Mutating a minibinder against a polyketide synthase carrier domain

The starting design is an 80-residue minibinder that sets three helices and a loop against the carrier domain of probable polyketide synthase 8/35 from Dictyostelium discoideum.

Target: IGNKNIDELFIEKVSELFSTDQSRINKNLRLIDYGADSLIIVQLKNWIDKEIGINLITIKQLQNNTINISIKMILNSL

Starting design: SMREKFRKIFIKKFKEKAKKHPNLKISDETIESLADLLLDDIIREYKEPGIPEEIEETFEIFIDGEDLDISQELKILVND

Binder residues Phe14, Leu34 and Phe62 gather around Val42 on a target helix. On one side, binder Lys17 and His21 meet target Asp37; on the other, binder Asp41 pairs with target Lys45. All structures and outcomes are computed, not measured, with each mutation judged by how a prediction model scores the interface. Each mutant is made from the working design, the best binder so far, which changes only where stated.

1. Q: Binder Leu38 touches target Ile59, and binder Phe62 covers target Ser38, Val42 and Ile59. What do L38W and F62L do together? A: The mutant scores below the start. The tryptophan adds target Val42, but the new leucine keeps only Ser38. Lost ring packing may outweigh the gain, though this pair cannot separate the effects.

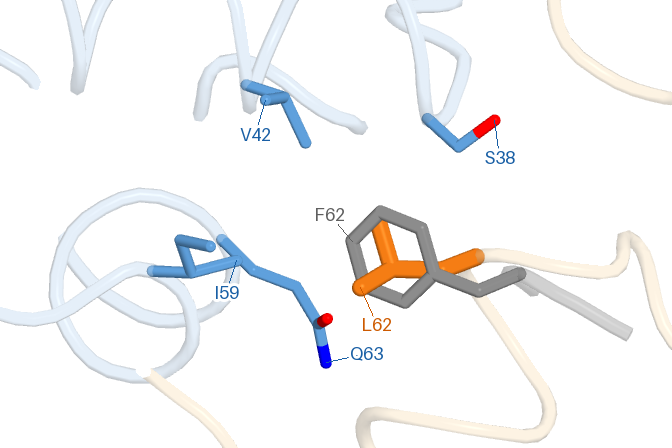
F62L near target Ser38, Val42 and Ile59, with the old side chain gray, the new one orange and target residues blue. The close-ups each come from a single predicted structure, whose polar contacts are dashed; a bond that most other predictions lack is treated as absent in the text.

2. Q: Binder His21 hydrogen-bonds to target Asp37 and touches Ile40, while binder Leu37 rests on target Lys45 and Asn46. How does H21R with L37F fare? A: It scores above the start and becomes the working design. The arginine keeps target Ile40, forms a salt bridge with Asp37 and hydrogen-bonds to the Gly35 backbone. The phenylalanine adds target Val42 and Asp49. Charge pairing and broader packing may both help.

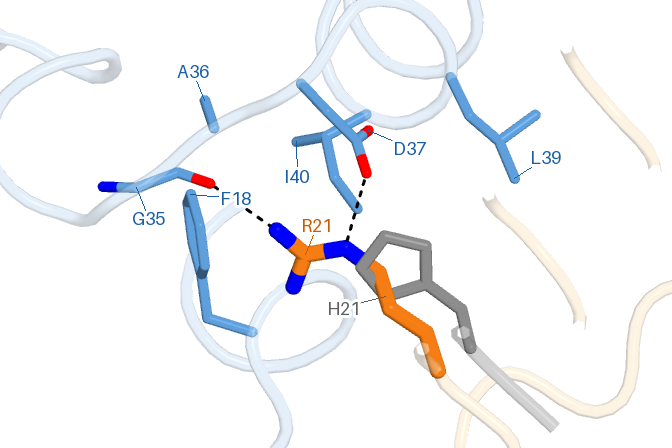
H21R beside target Gly35, Asp37 and Ile40.

3. Q: Binder Ile61 now touches only target Ser38. What follows from I61F? A: The mutant is superior by the score and is carried forward. The ring spans target Asp37, Ser38, Ile41 and Gln63, probably covering surface that isoleucine cannot reach.

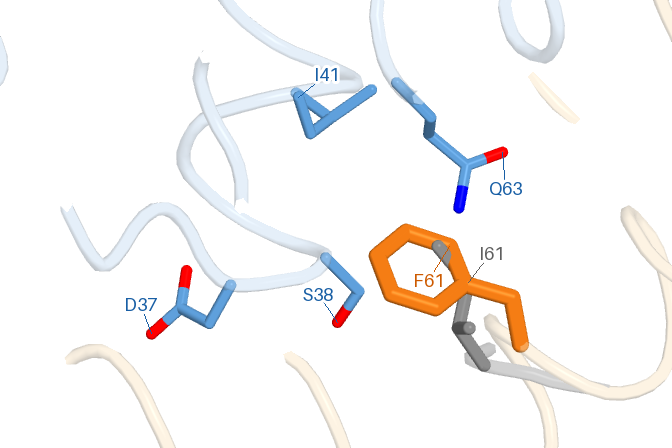
I61F with target Asp37, Ser38, Ile41 and Gln63.

4. Q: Binder Arg21 engages target Gly35, Asp37 and Ile40. What happens with R21A? A: It scores far below the working design. Alanine makes no lasting contact, and nearby binder Leu24 and Ile26 lose target Leu39 and Gln43, respectively. The arginine's polar bonds appear to anchor this whole loop.

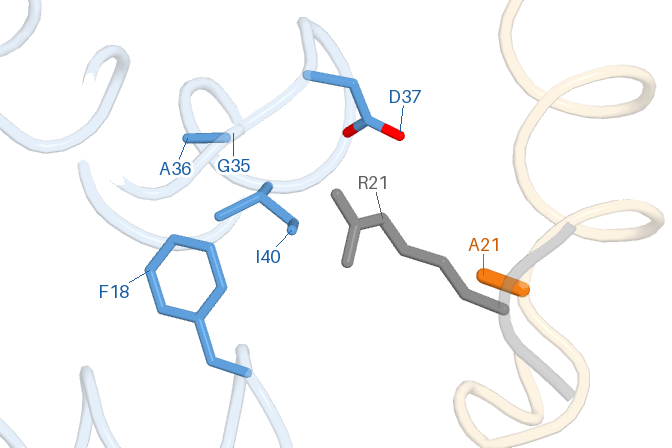
R21A near target Gly35, Asp37 and Ile40.

5. Q: Binder Leu34 lies against target Val42, Gln43 and Asn46. How does L34T compare? A: By the score it is far inferior. Threonine keeps target Val42 and hydrogen-bonds to Gln43, but loses Asn46, and the binder's loop contacts shift. A short, polar, beta-branched residue probably fits this helical site poorly, despite the new bond.

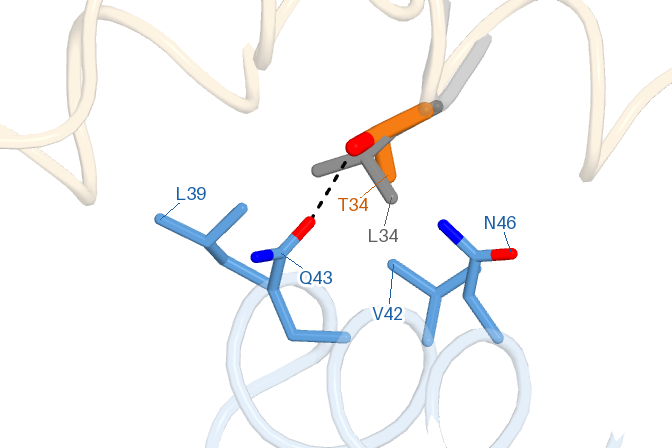
L34T facing target Val42, Gln43 and Asn46.

6. Q: Neither Asp64 nor Asp80, both in binder loops, holds a steady contact with the target. What comes of D64E with D80E? A: The pair scores above the working design and replaces it. Neither glutamate makes a steady contact either, so the contacts do not explain the gain.

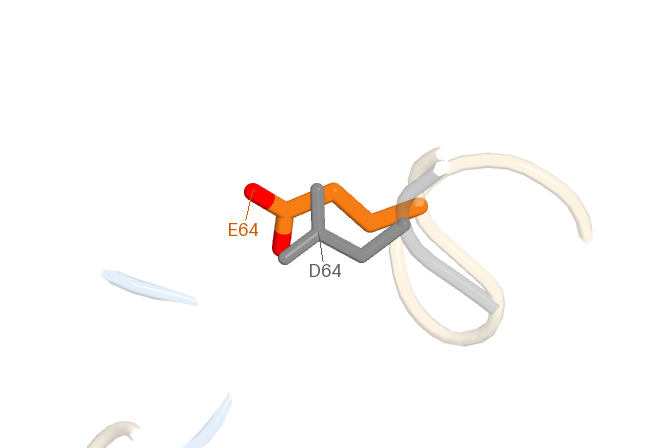
D64E, with no target residue near enough to draw.

7. Q: Binder Lys17 lies on target Asp37 and Leu39, and binder Phe61 on target Asp37, Ser38, Ile41 and Gln63. What about K17Q with F61L? A: The score falls below the working design's. Glutamine adds hydrogen bonds to target Ser38 and the Leu39 backbone, while the new leucine only grazes the target. Losing the charge, the ring or both could be responsible.

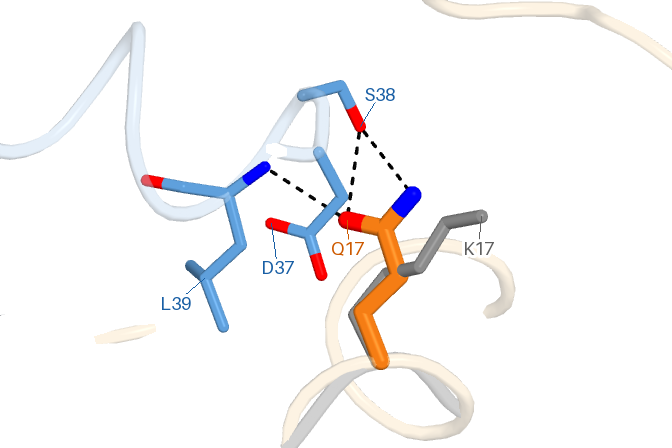
K17Q beside target Asp37, Ser38 and Leu39.

8. Q: L34G removes the binder side chain that meets target Val42, Gln43 and Asn46. What results? A: The mutant is inferior by the score. Glycine hardly reaches those residues and may also loosen the helix. The contacts do not clearly explain why it costs less than threonine.

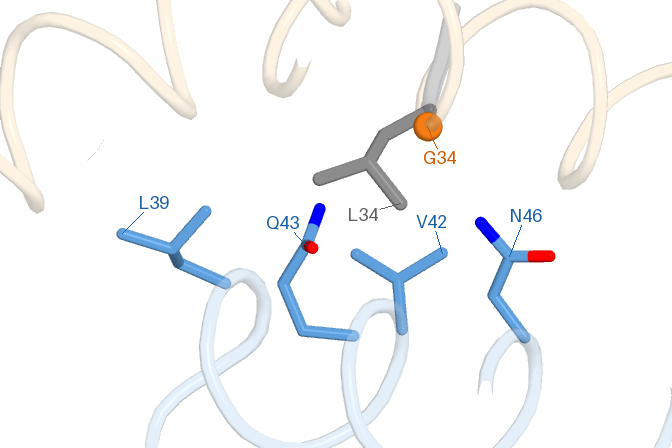
L34G opposite target Val42, Gln43 and Asn46.

9. Q: In the binder's loop, Ile26 touches target Gln43. Where does I26V land? A: It scores about level with the working design and is not kept. Valine only brushes target Leu39 and Gln43, suggesting that close packing here matters little.

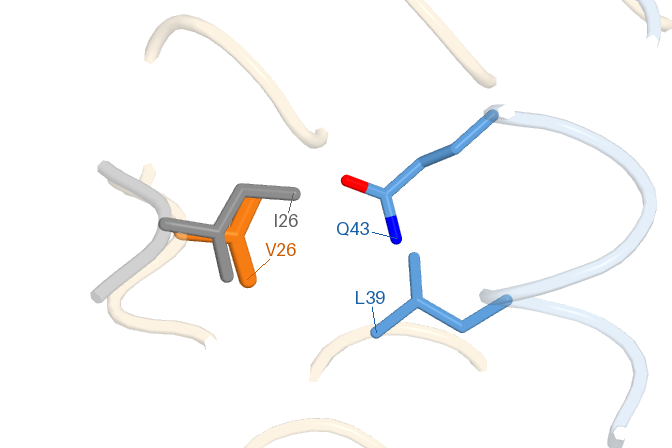
I26V near target Leu39 and Gln43.

10. Q: Binder Leu24 sits on target Leu17 and Leu39, and binder Phe61 covers the patch around target Ile41. How does L24V with F61S do? A: It scores below the working design. Valine merely skims target Leu17 and Ser19, and serine retains only faint contact with target Gln63. Both smaller residues likely bury less surface, though their shares are unknown.

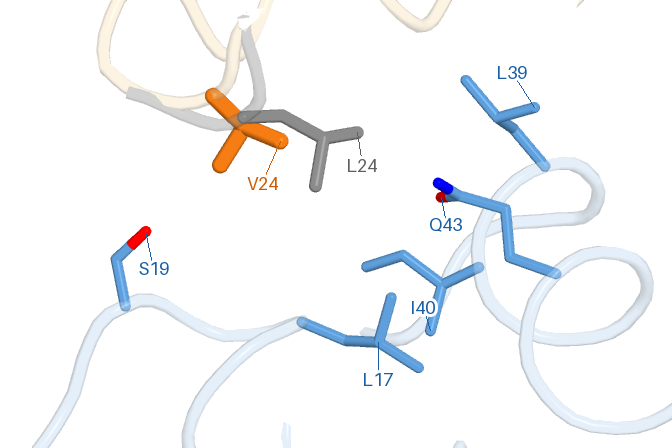
L24V with target Leu17, Ser19 and Leu39.

11. Q: Lys17, on the binder's first helix, touches target Asp37 and Leu39. What does K17R do? A: The score places it below the working design. Arginine keeps the same charge and partners, so the contacts offer no explanation; its broader tip may fit less well.

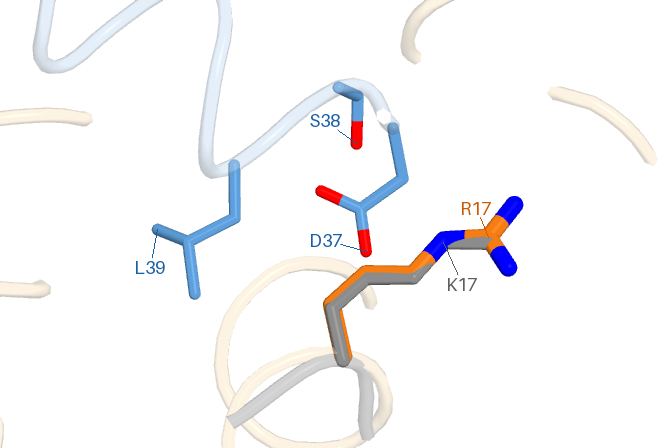
K17R near target Asp37, Ser38 and Leu39.

12. Q: Binder Arg21 bonds to target Gly35 and Asp37, and binder Leu34 meets target Val42, Gln43 and Asn46. What follows from R21H with L34I? A: This mutant scores far below the working design. Histidine hydrogen-bonds to target Asp37 but gives up the salt bridge and backbone bond, and isoleucine loses target Asn46. Both losses plausibly contribute.

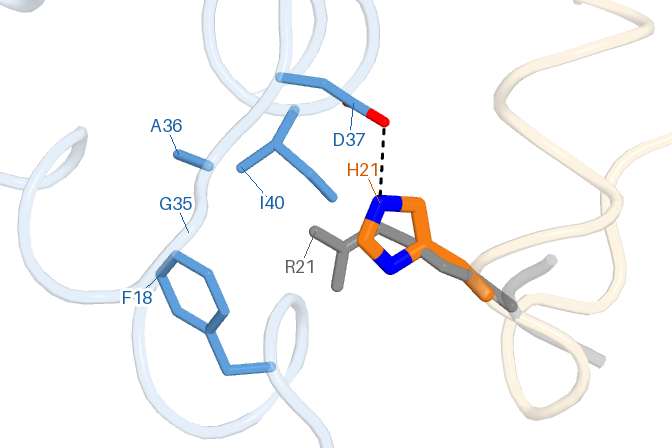
R21H beside target Gly35, Asp37 and Ile40.

13. Q: K17L places a hydrophobic residue where the binder's lysine meets target Asp37 and Leu39. How does it fare? A: It is inferior by the score. Leucine keeps both partners and adds target Ser38, but cannot complement the aspartate's charge. Given the arginine result, lysine's shape and charge probably both matter.

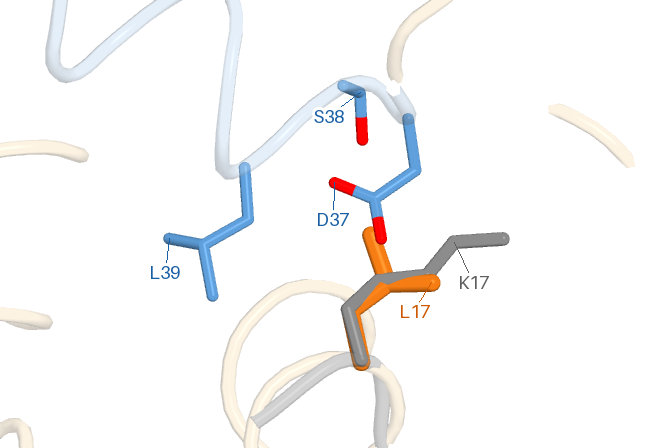
K17L with target Asp37, Ser38 and Leu39.

14. Q: Binder Phe14 rests on target Ser38, Leu39 and Val42, while binder Asp41 pairs with target Lys45 near the like-charged Asp49. What do F14W and D41R bring? A: Together they score far below the working design. Tryptophan keeps the packing and hydrogen-bonds to target Ser38. Arginine pairs with target Asp49 but sits against the positive Lys45. Repulsion, or crowding by the larger ring, may be the cause, and binder Phe62 also loses target Val42.

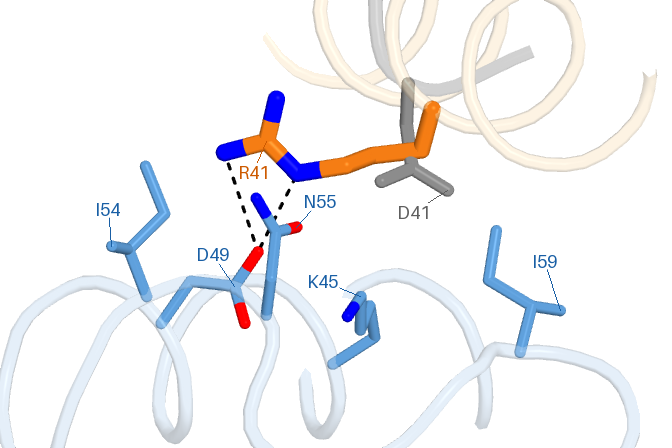
D41R near target Lys45, Asp49 and Asn55.

15. Q: Binder Leu24 contacts target Leu17 and Leu39, whereas binder Glu64 has no steady partner. What happens with L24I and E64G? A: The mutant scores below the working design. Isoleucine only grazes target Leu17 and Ser19, and glycine gains no contact. Poorer packing or a floppier loop could account for it.

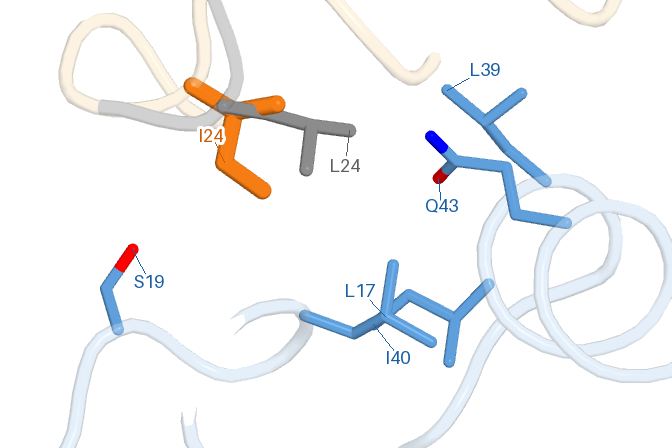
L24I beside target Leu17, Ser19 and Leu39.

16. Q: Binder Leu34 covers target Val42, Gln43 and Asn46, and binder Phe61 reaches target Asp37, Ser38, Ile41 and Gln63. How does L34M with F61L compare? A: It is far inferior by the score. Methionine keeps the same partners, but the new leucine makes only glancing contact with target Ser38 and Gln63. The missing ring is a likely cost, and methionine's flexibility may add another.

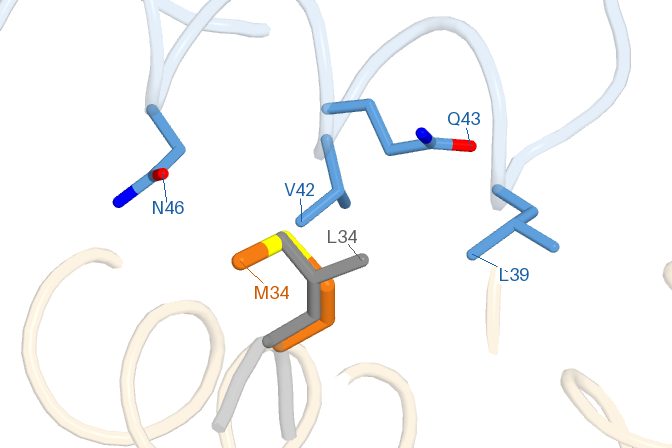
L34M facing target Val42, Gln43 and Asn46.

17. Q: Binder Phe62 lies on target Ser38, Val42 and Ile59. What does F62L do alone? A: It scores below the working design. Leucine loses target Ile59 and scarcely reaches the others, suggesting that this patch needs the ring's size.

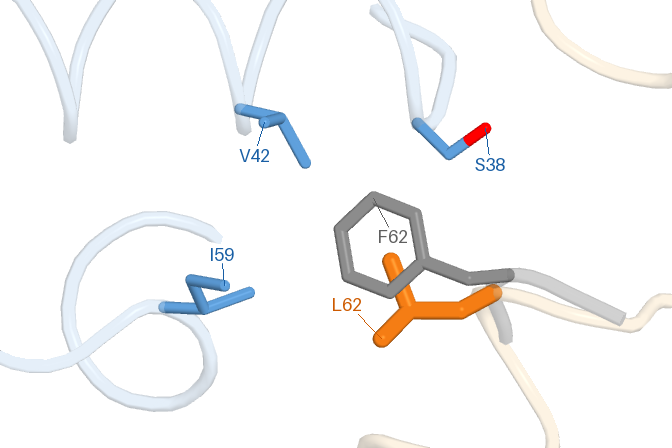
F62L with target Ser38, Val42 and Ile59.

18. Q: Thr58, on the binder's third helix, touches target Ile59. What is the effect of T58V? A: The score is essentially unchanged, and threonine stays. The similarly shaped valine contacts target Ile59 and Lys60, so the hydroxyl seems dispensable.

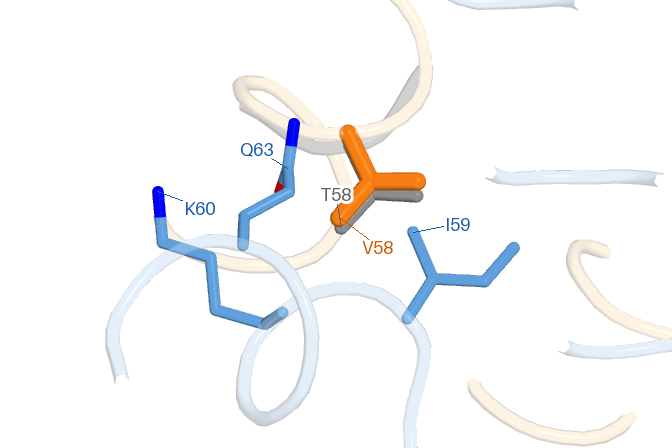
T58V near target Ile59, Lys60 and Gln63.

The best design overall is mutant 6, which carries H21R, L37F, I61F, D64E and D80E. It scores far above the start, and its interface is predicted with confidence.

Final design: SMREKFRKIFIKKFKEKAKKRPNLKISDETIESLADFLLDDIIREYKEPGIPEEIEETFEFFIEGEDLDISQELKILVNE

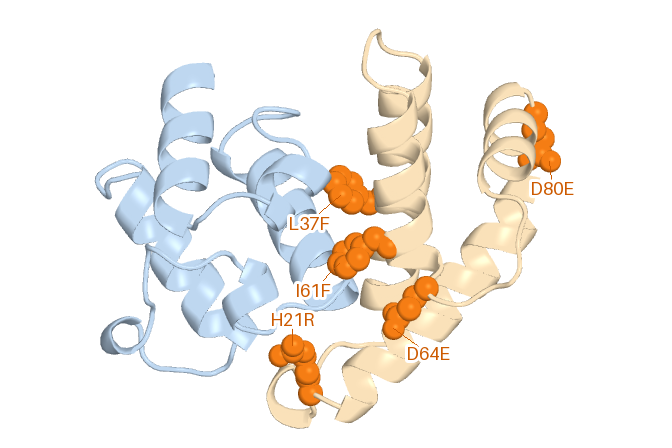
The final complex, with the target pale blue, the binder pale orange and side chains that differ from the start as orange spheres.

The predictions favor a binder that covers the target helix from Ser38 to Asn46 with large hydrophobic side chains. The clearest cases are binder Leu34, Phe61 and Phe62, where smaller residues score lower. Binder Phe14, Leu24, Phe37 and Leu38 complete this surface, though they are varied only in paired mutations.

Around that core, the predictions favor binder Arg21 reaching target Asp37 and the Gly35 backbone, and specifically lysine at binder position 17. Keeping binder Asp41 opposite target Lys45 is less firmly supported, while binder positions 26 and 58 tolerate valine. They argue against shrinking the core side chains, removing positive charge near target Asp37, or giving up packing for an extra hydrogen bond.